# Designing a minibinder for bacterial gamma-glutamylcyclotransferase

The target, bacterial gamma-glutamylcyclotransferase: MITKLQPHQVFVYGANLAGRHGAGAAKQAMQWGAVYGRDGLSGQTYGICTKDAQIRTLPLHRIQEHVSEFLYESEERPQLEFLVTRIGCGLAGYTDEQIAPMFRHASANVKLPELWVKLLSAQQK

The starting minibinder: DVNNALELPFDAKELRKYLRRRKGFRSMDPEVYHQAFRLHRLAKNASPEEREKYMQEIEKLLEKAKV

Here is the predicted structure of the unmutated complex.
Amino acid sequence: MITKLQPHQVFVYGANLAGRHGAGAAKQAMQWGAVYGRDGLSGQTYGICTKDAQIRTLPLHRIQEHVSEFLYESEERPQLEFLVTRIGCGLAGYTDEQIAPMFRHASANVKLPELWVKLLSAQQK
Amino acid sequence: DVNNALELPFDAKELRKYLRRRKGFRSMDPEVYHQAFRLHRLAKNASPEEREKYMQEIEKLLEKAKV
Repeated sequence: MITKLQPHQVFVYGANLAGRHGAGAAKQAMQWGAVYGRDGLSGQTYGICTKDAQIRTLPLHRIQEHVSEFLYESEERPQLEFLVTRIGCGLAGYTDEQIAPMFRHASANVKLPELWVKLLSAQQK
Repeated sequence: DVNNALELPFDAKELRKYLRRRKGFRSMDPEVYHQAFRLHRLAKNASPEEREKYMQEIEKLLEKAKV
């Protein structure tokens, strides 16, 4: 569980399209600069949308689009370290095996959950 | 409608919006998305002559990935 951030670290959490950060990792992100009404980069946080404005889980291809935007943005900022939570999993209803592959091409400054690292290492392509 | 590649200094958000608006595109292959964003970065930094090439490669990639 991530409890503090160094100045160069960015907390990456699952967001919704309305920017309502009321529970879970999104509520935690408020302490590090997430702003009501926003996703994406804000303070020392990055919100990847996994739910729509009515808090319904997005289809996987929509989550993939937001993950791809995040990966691009992280590559533009190699001086930052992005600490990724298990977005889209748990109450959102997708498994780690469904979400982790979206991050296969993450650059070195993107730190994935250990389970995802193991899953990606085991998944041959 | 996005074929105006020479005027396309898109940031990642605009590329994501373009992919979202492209009807029939529903690839779940992370490699397709990675390649599209990579080609966009290359186009952004390319000479005008090479920029059109990269934007055409994006269109080919997305056409092959259509459902």

The structures and binding effects described here may be plausible, but all are computed rather than measured.

## The binder's helices and connecting loop

Problem: What does the replacement R38S do in the binder's second helix?

Solution: Predicted binding is essentially unchanged. Neither arginine nor serine makes steady contact with the target here, which probably explains the tolerance. The starting design remains the parent, the best design so far.

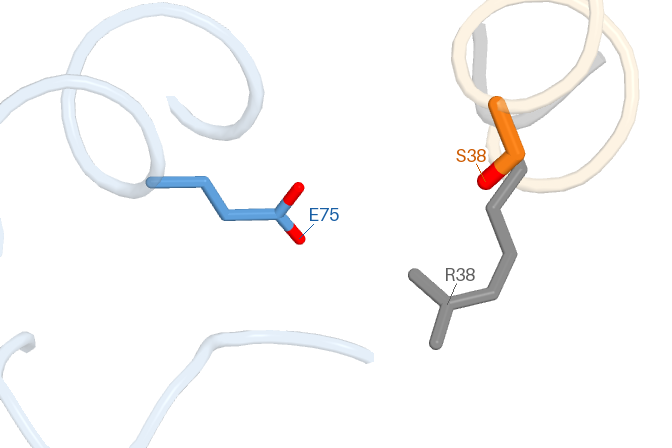
R38S beside the target's E75, with the old side chain in gray, the new one in orange and target residues in blue. Here and below, any dashes link polar atoms that lie close in one sampled model; a bond that most other predictions lack is treated as absent in the text.

Problem: How does R16H, in the first helix, fare?

Solution: It is predicted to weaken binding greatly and is dropped. The parent's R16 lies against the target's E65, H66 and E69, forming a salt bridge with E69. Histidine is shorter and mostly neutral, so it probably cannot serve this acidic patch. The variant has no reliable modelled pose.

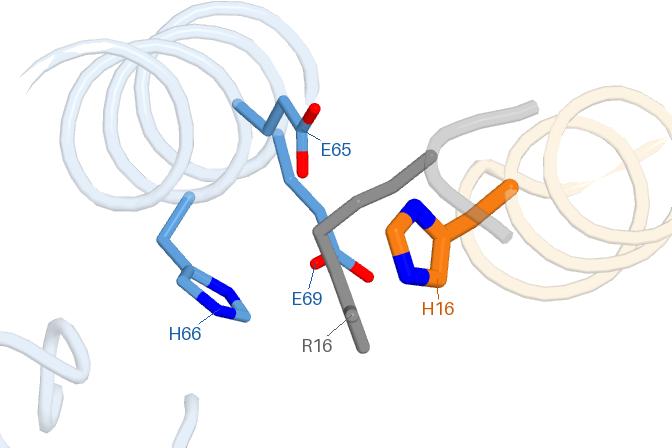
R16H with the target's E65, H66 and E69.

Problem: What follows from S27A/K44L, in the loop and second helix?

Solution: The pair is predicted to diminish binding and is discarded. In the parent, S27 only grazes the target's H61, and K44 grazes Y72 and E76. The variant's placement is uncertain, and such faint contacts do not readily explain the loss.

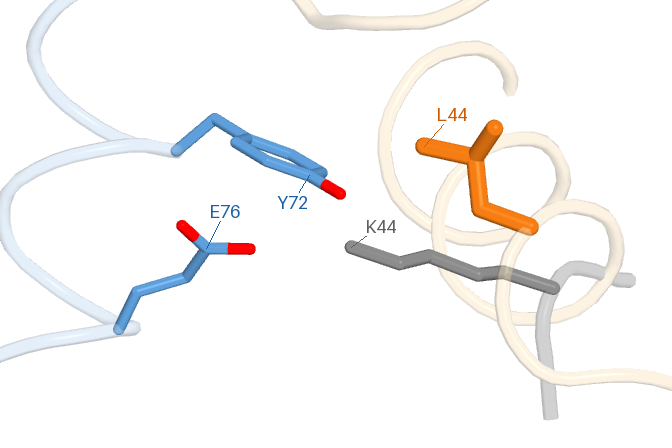
K44L with the target's Y72 and E76.

## Around the target's R62

Problem: What happens with R20P/E31N, one replacement in each helix?

Solution: Binding is predicted to weaken sharply, so the parent stays. Its R20 rests against the target's R62, while E31 touches and hydrogen-bonds to the target's H105. The variant finds no dependable pose. Proline may disrupt the first helix and asparagine may suit H105 poorly, but their effects cannot be separated.

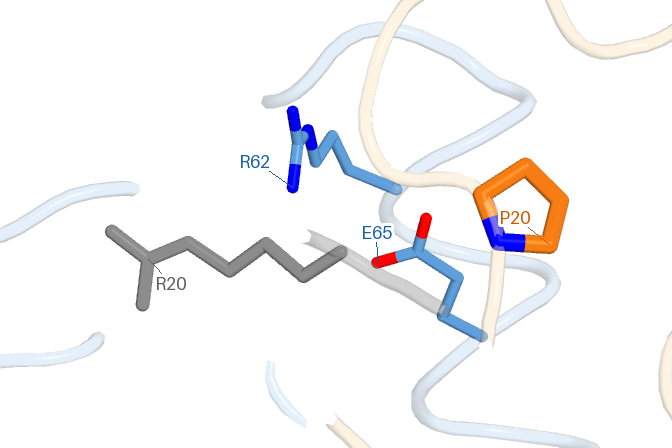
R20P near the target's R62 and E65, with the variant superimposed on the parent's pose.

Problem: What does R20S do on its own?

Solution: It is predicted to boost binding, and this variant becomes the parent. R20 holds a positive charge close to the target's positive R62, whereas S20 makes a backbone hydrogen bond to that residue. The likely benefit is relief from repulsion using a small side chain that a helix can accommodate.

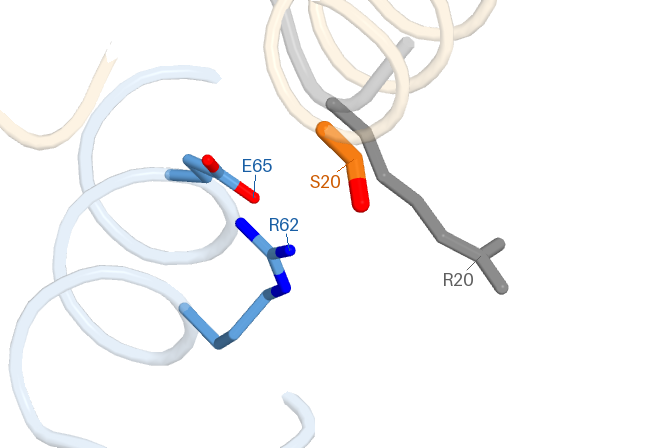
R20S with the target's R62 and E65.

Problem: How does S20W/R26T, in the first helix and loop, compare with this parent?

Solution: A large drop in binding is predicted, and the pair is rejected. W20 leans on the target's R62 without the hydrogen bond that S20 makes. T26 scarcely reaches the target's H61, against which R26 packs, and the binder's R41 stops packing on the target's E76. Either tryptophan's bulk or threonine's short reach could be responsible.

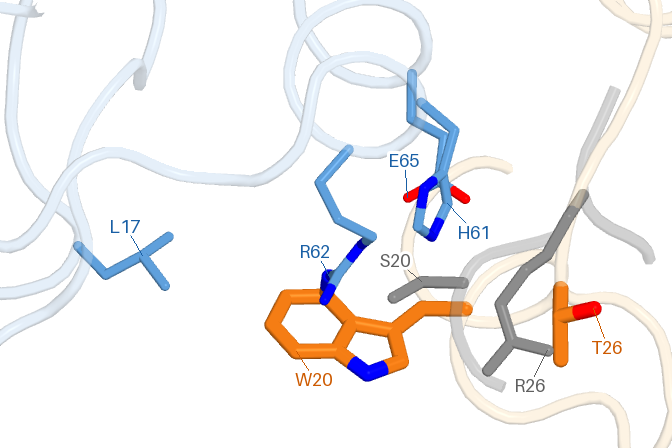
S20W/R26T with the target's L17, H61, R62 and E65.

## The middle of the interface and its flanks

Problem: What is the effect of F37R/R41M, both in the second helix?

Solution: Together they are predicted to diminish binding severely and are not kept. The parent's F37 sits against the target's S68, E69 and Y72. Its R41 packs on Y72, E75 and E76, hydrogen-bonds to the Y72 backbone and forms salt bridges with both glutamates. Giving up both the ring and that charge pairing may explain why no convincing pose emerges.

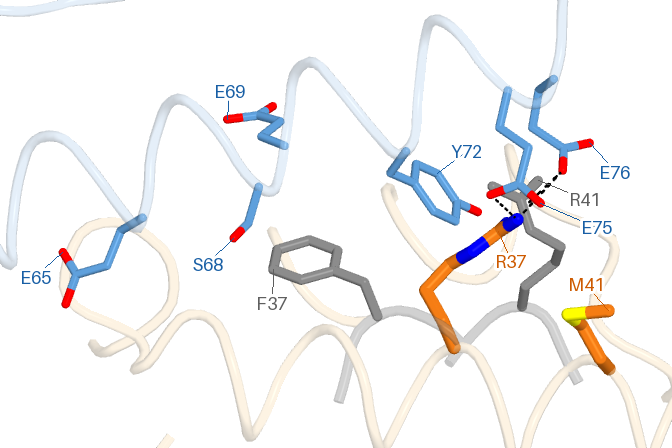
F37R/R41M with the target's E65, S68, E69, Y72, E75 and E76.

Problem: What does R16P do in the first helix?

Solution: This variant is predicted to weaken binding greatly and is set aside, with no reliable pose. Like histidine, proline cannot reproduce arginine's long, charged reach to the target's E69, and it may also distort the helix.

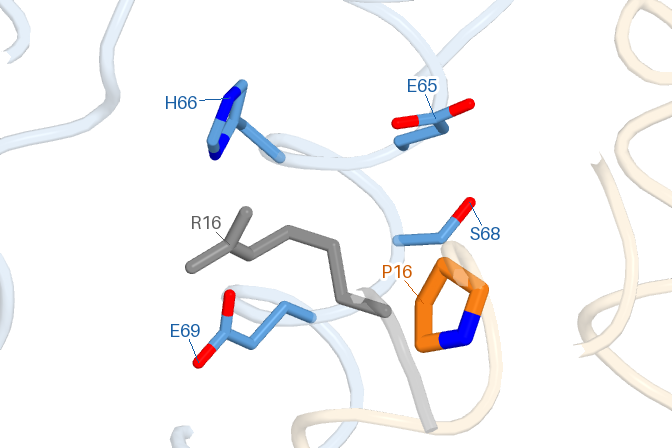
R16P with the target's E65, H66, S68 and E69.

Problem: How does F37A fare alone?

Solution: Predicted binding is sharply diminished, so F37 stays. Alanine leaves only a methyl group where the ring covers the target's S68, E69 and Y72. The variant cannot be placed with confidence, suggesting that this packing helps anchor the binder.

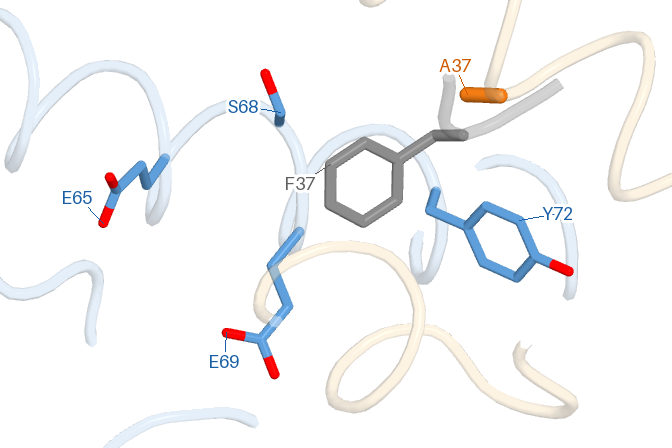
F37A with the target's E65, S68, E69 and Y72.

Problem: What comes of R26Q in the loop?

Solution: It is predicted to leave binding about the same, and the parent is retained. Glutamine keeps arginine's packing on the target's H61 and adds a hydrogen bond, while the binder's R41 loses its packing on the target's E76. A positive charge seems unnecessary at position 26, and an added hydrogen bond need not bring a gain.

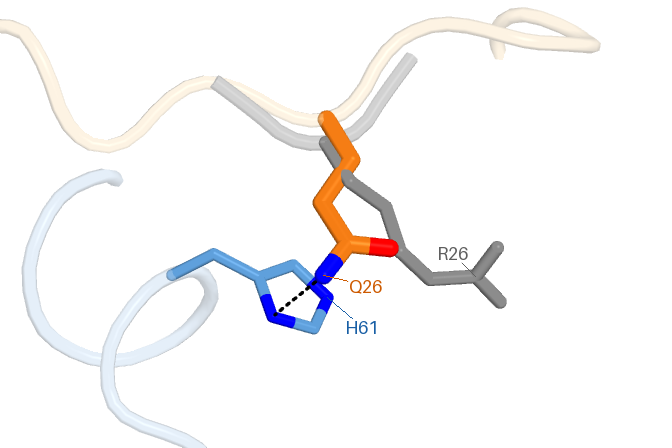
R26Q with the target's H61.

Problem: What happens when H34N/F37N puts asparagines in the second helix?

Solution: The pair is predicted to weaken binding drastically and is discarded. In the parent, H34 rests on the target's H105 and F37 on S68, E69 and Y72. Small polar amides probably cover these surfaces poorly, and the variant has no trustworthy pose. The contribution of H34N alone is unknown.

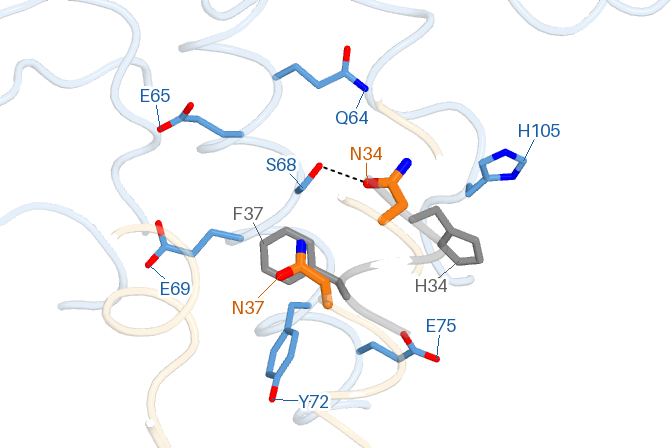
H34N/F37N with the target's Q64, E65, S68, E69, Y72, E75 and H105.

Problem: What does A12L do in the first helix?

Solution: It is predicted to diminish binding greatly, so alanine stays. A12 touches the target's Y72, and leucine extends that contact to E69 and E73, but the binder's S20 loses its backbone hydrogen bond to the target's R62. A bulky hydrophobic group beside these glutamates may push the helix out of position. More contact is not necessarily a better fit.

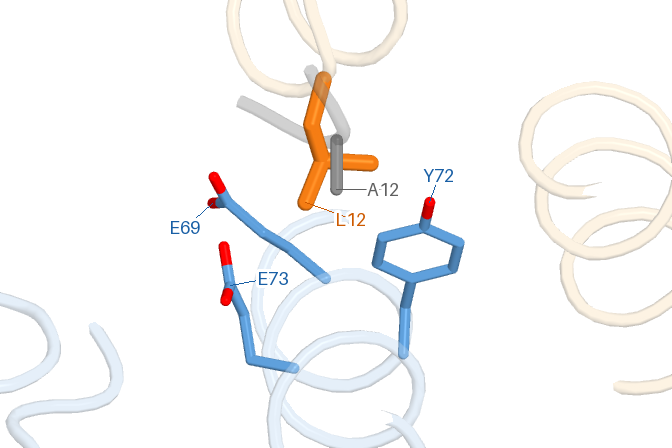
A12L with the target's E69, Y72 and E73.

Problem: How does F37Y/K44V, in the second helix, fare?

Solution: Binding is predicted to weaken steeply, and the variant is dropped. Tyrosine adds a hydroxyl to the ring that meets the target's S68, E69 and Y72. Valine cannot form the salt bridge that K44 makes with the target's E76 in this parent. No dependable pose results, and either replacement could be the cause.

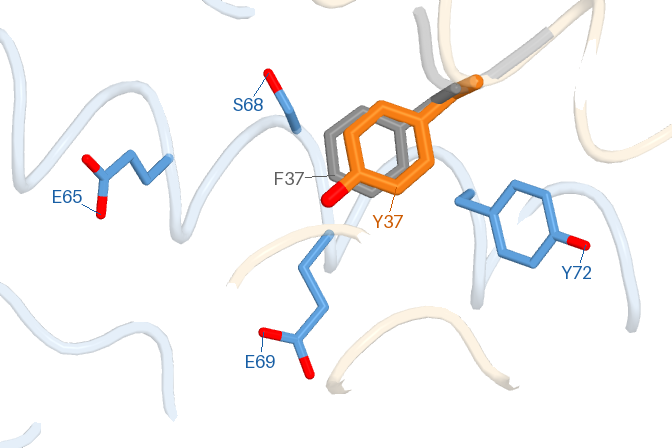
F37Y with the target's E65, S68, E69 and Y72.

Problem: What is the effect of F37L alone?

Solution: It is predicted to diminish binding greatly and is not adopted. Leucine is hydrophobic, yet the variant's placement is uncertain. The surface formed by the target's S68, E69 and Y72 appears to need more than hydrophobicity, perhaps phenylalanine's reach and flat shape.

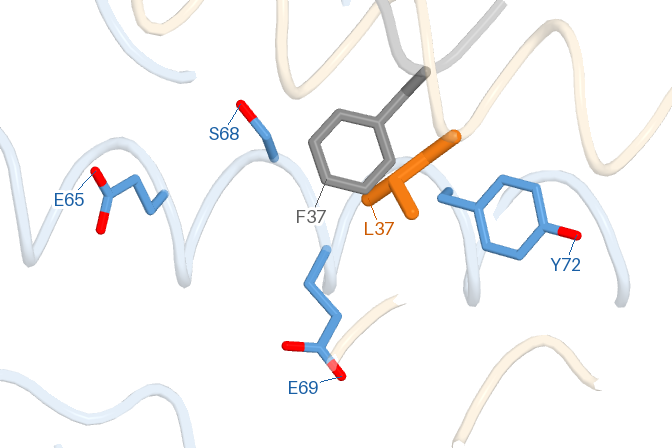
F37L with the target's E65, S68, E69 and Y72.

Problem: What does R41L do in the second helix?

Solution: The replacement is predicted to weaken binding sharply, so R41 stays. Leucine still packs on the target's Y72, E75 and E76, but the salt bridges and the hydrogen bond to the Y72 backbone disappear.

Nearby, the binder's R38 gains a salt bridge to E75, its H40 hydrogen-bonds to Y72 and its K44 packs on E76. Farther away, its S20 loses the bond to the target's R62, and its M28 leaves the target's L60 and H61. Arginine's polar contacts may therefore help position the whole binder.

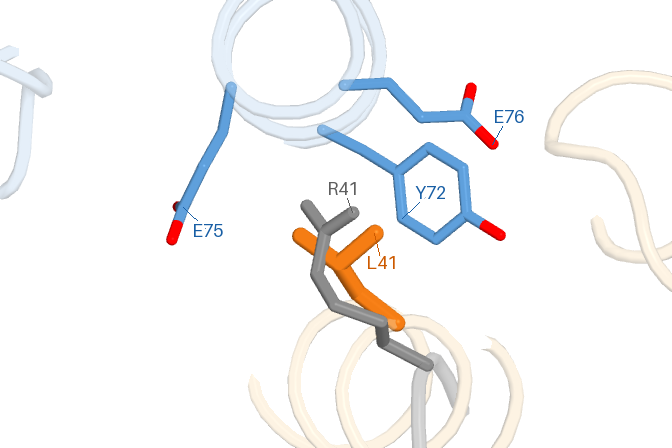
R41L with the target's Y72, E75 and E76.

## The loop and the edges of the site

Problem: What follows from S20I/R26Y, in the first helix and loop?

Solution: The pair is predicted to diminish binding heavily and is rejected, with no credible pose. The parent's S20 makes its backbone hydrogen bond to the target's R62, and R26 lies on the target's H61. As with S20W/R26T, bulk at position 20 is a possible cause, but the accompanying loop replacement prevents a firm conclusion.

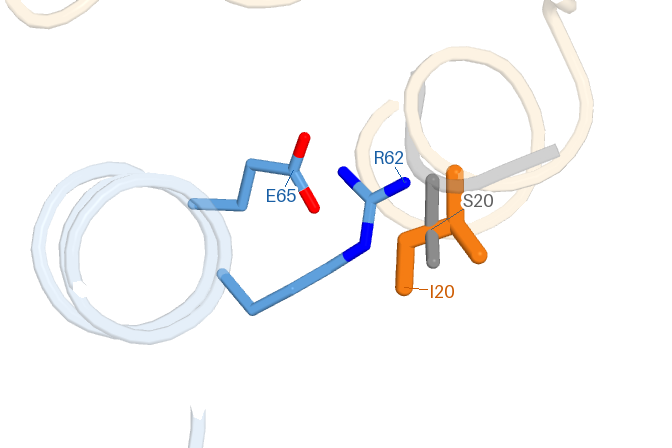
S20I with the target's R62 and E65.

Problem: How does M28T, in the loop, fare?

Solution: It is predicted to strengthen binding and gives the new parent, which also carries R20S. Both methionine and threonine pack on the target's L60 and H61, and the binder's R41 loses its packing on the target's E76. These contacts do not explain the gain, though a shorter, less flexible side chain might steady the loop.

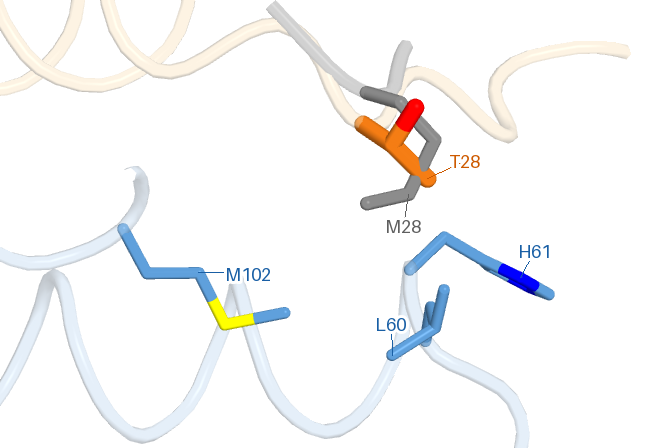
M28T with the target's L60, H61 and M102.

Problem: What happens with K13R/F37M, one replacement in each helix?

Solution: Binding is predicted to weaken, and the pair is not kept. R13 preserves lysine's packing on the target's E69 and adds salt bridges to the target's D39 and E69. M37 touches the same S68, E69 and Y72 as phenylalanine. The binder's S20 and H40 also gain hydrogen bonds to the target's E65 and Y72, respectively. Given F37A and F37L, loss of the ring is the likelier cause, although it is not isolated here.

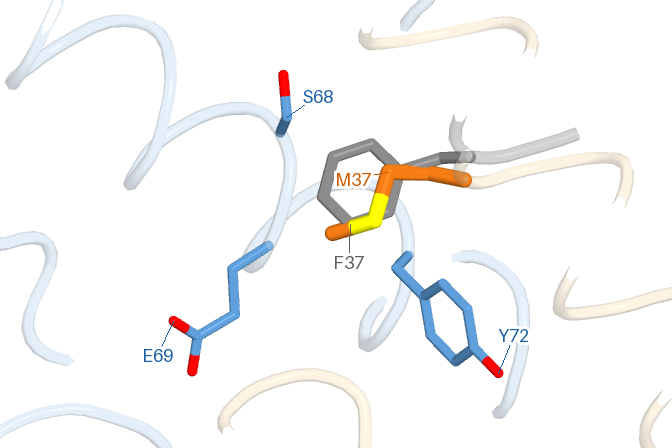
F37M with the target's S68, E69 and Y72.

Problem: What about K13R/E31D, also spanning both helices?

Solution: This pair is predicted to boost binding and is carried forward. R13 again packs on the target's E69 and forms salt bridges with D39 and E69. D31 gives up glutamate's packing on the target's H105 but keeps the hydrogen bond and gains a salt bridge to the target's R104. Better charge pairing at both sites is a plausible reason, though neither replacement is tested alone.

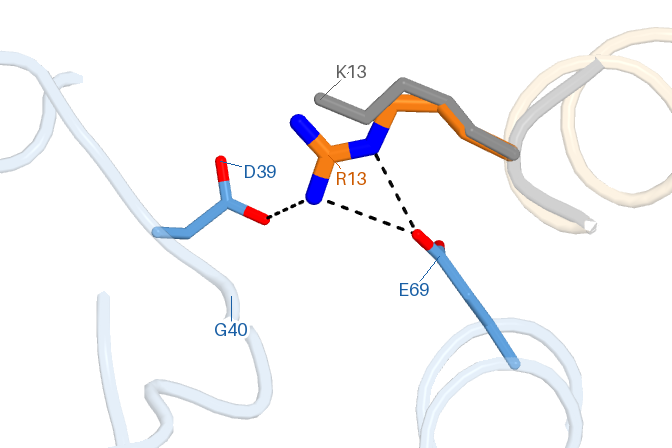
K13R with the target's D39, G40 and E69.

## What the target wants from a binder

The best design overall carries K13R/R20S/M28T/E31D. It has a confidently modelled interface and is predicted to bind far more strongly than the starting design.

Its sequence: DVNNALELPFDARELRKYLSRRKGFRSTDPDVYHQAFRLHRLAKNASPEEREKYMQEIEKLLEKAKV

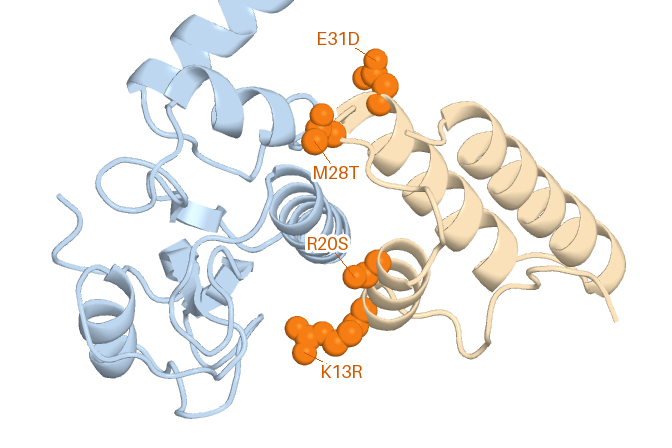
The whole final complex, with the target in pale blue, the binder in pale orange and side chains that differ from the start as orange spheres.

The predictions favor phenylalanine at binder position 37, against the target's S68, E69 and Y72, flanked by long, positive side chains. The binder's R16 pairs with the target's E69, and its R41 with E75 and E76. Arginine at 13, reaching the target's D39 and E69, is favored in combination with aspartate at 31, facing the target's R104 and H105.

Elsewhere, the predictions favor compact residues: alanine at 12 beside the target's Y72, serine at 20 beside R62, and threonine at 28 on L60 and H61. Position 26 accepts arginine or glutamine, and position 38 arginine or serine. The binder's P30 rests on the target's P101 and M102, its Y33 on Q64, E65 and S68, and its H34 on H105, but their individual importance is untested.

The predictions argue against replacing the ring at 37, removing the charge at 16 or 41, adding bulk at 12, placing proline within the first helix, or setting a positive charge against the target's R62.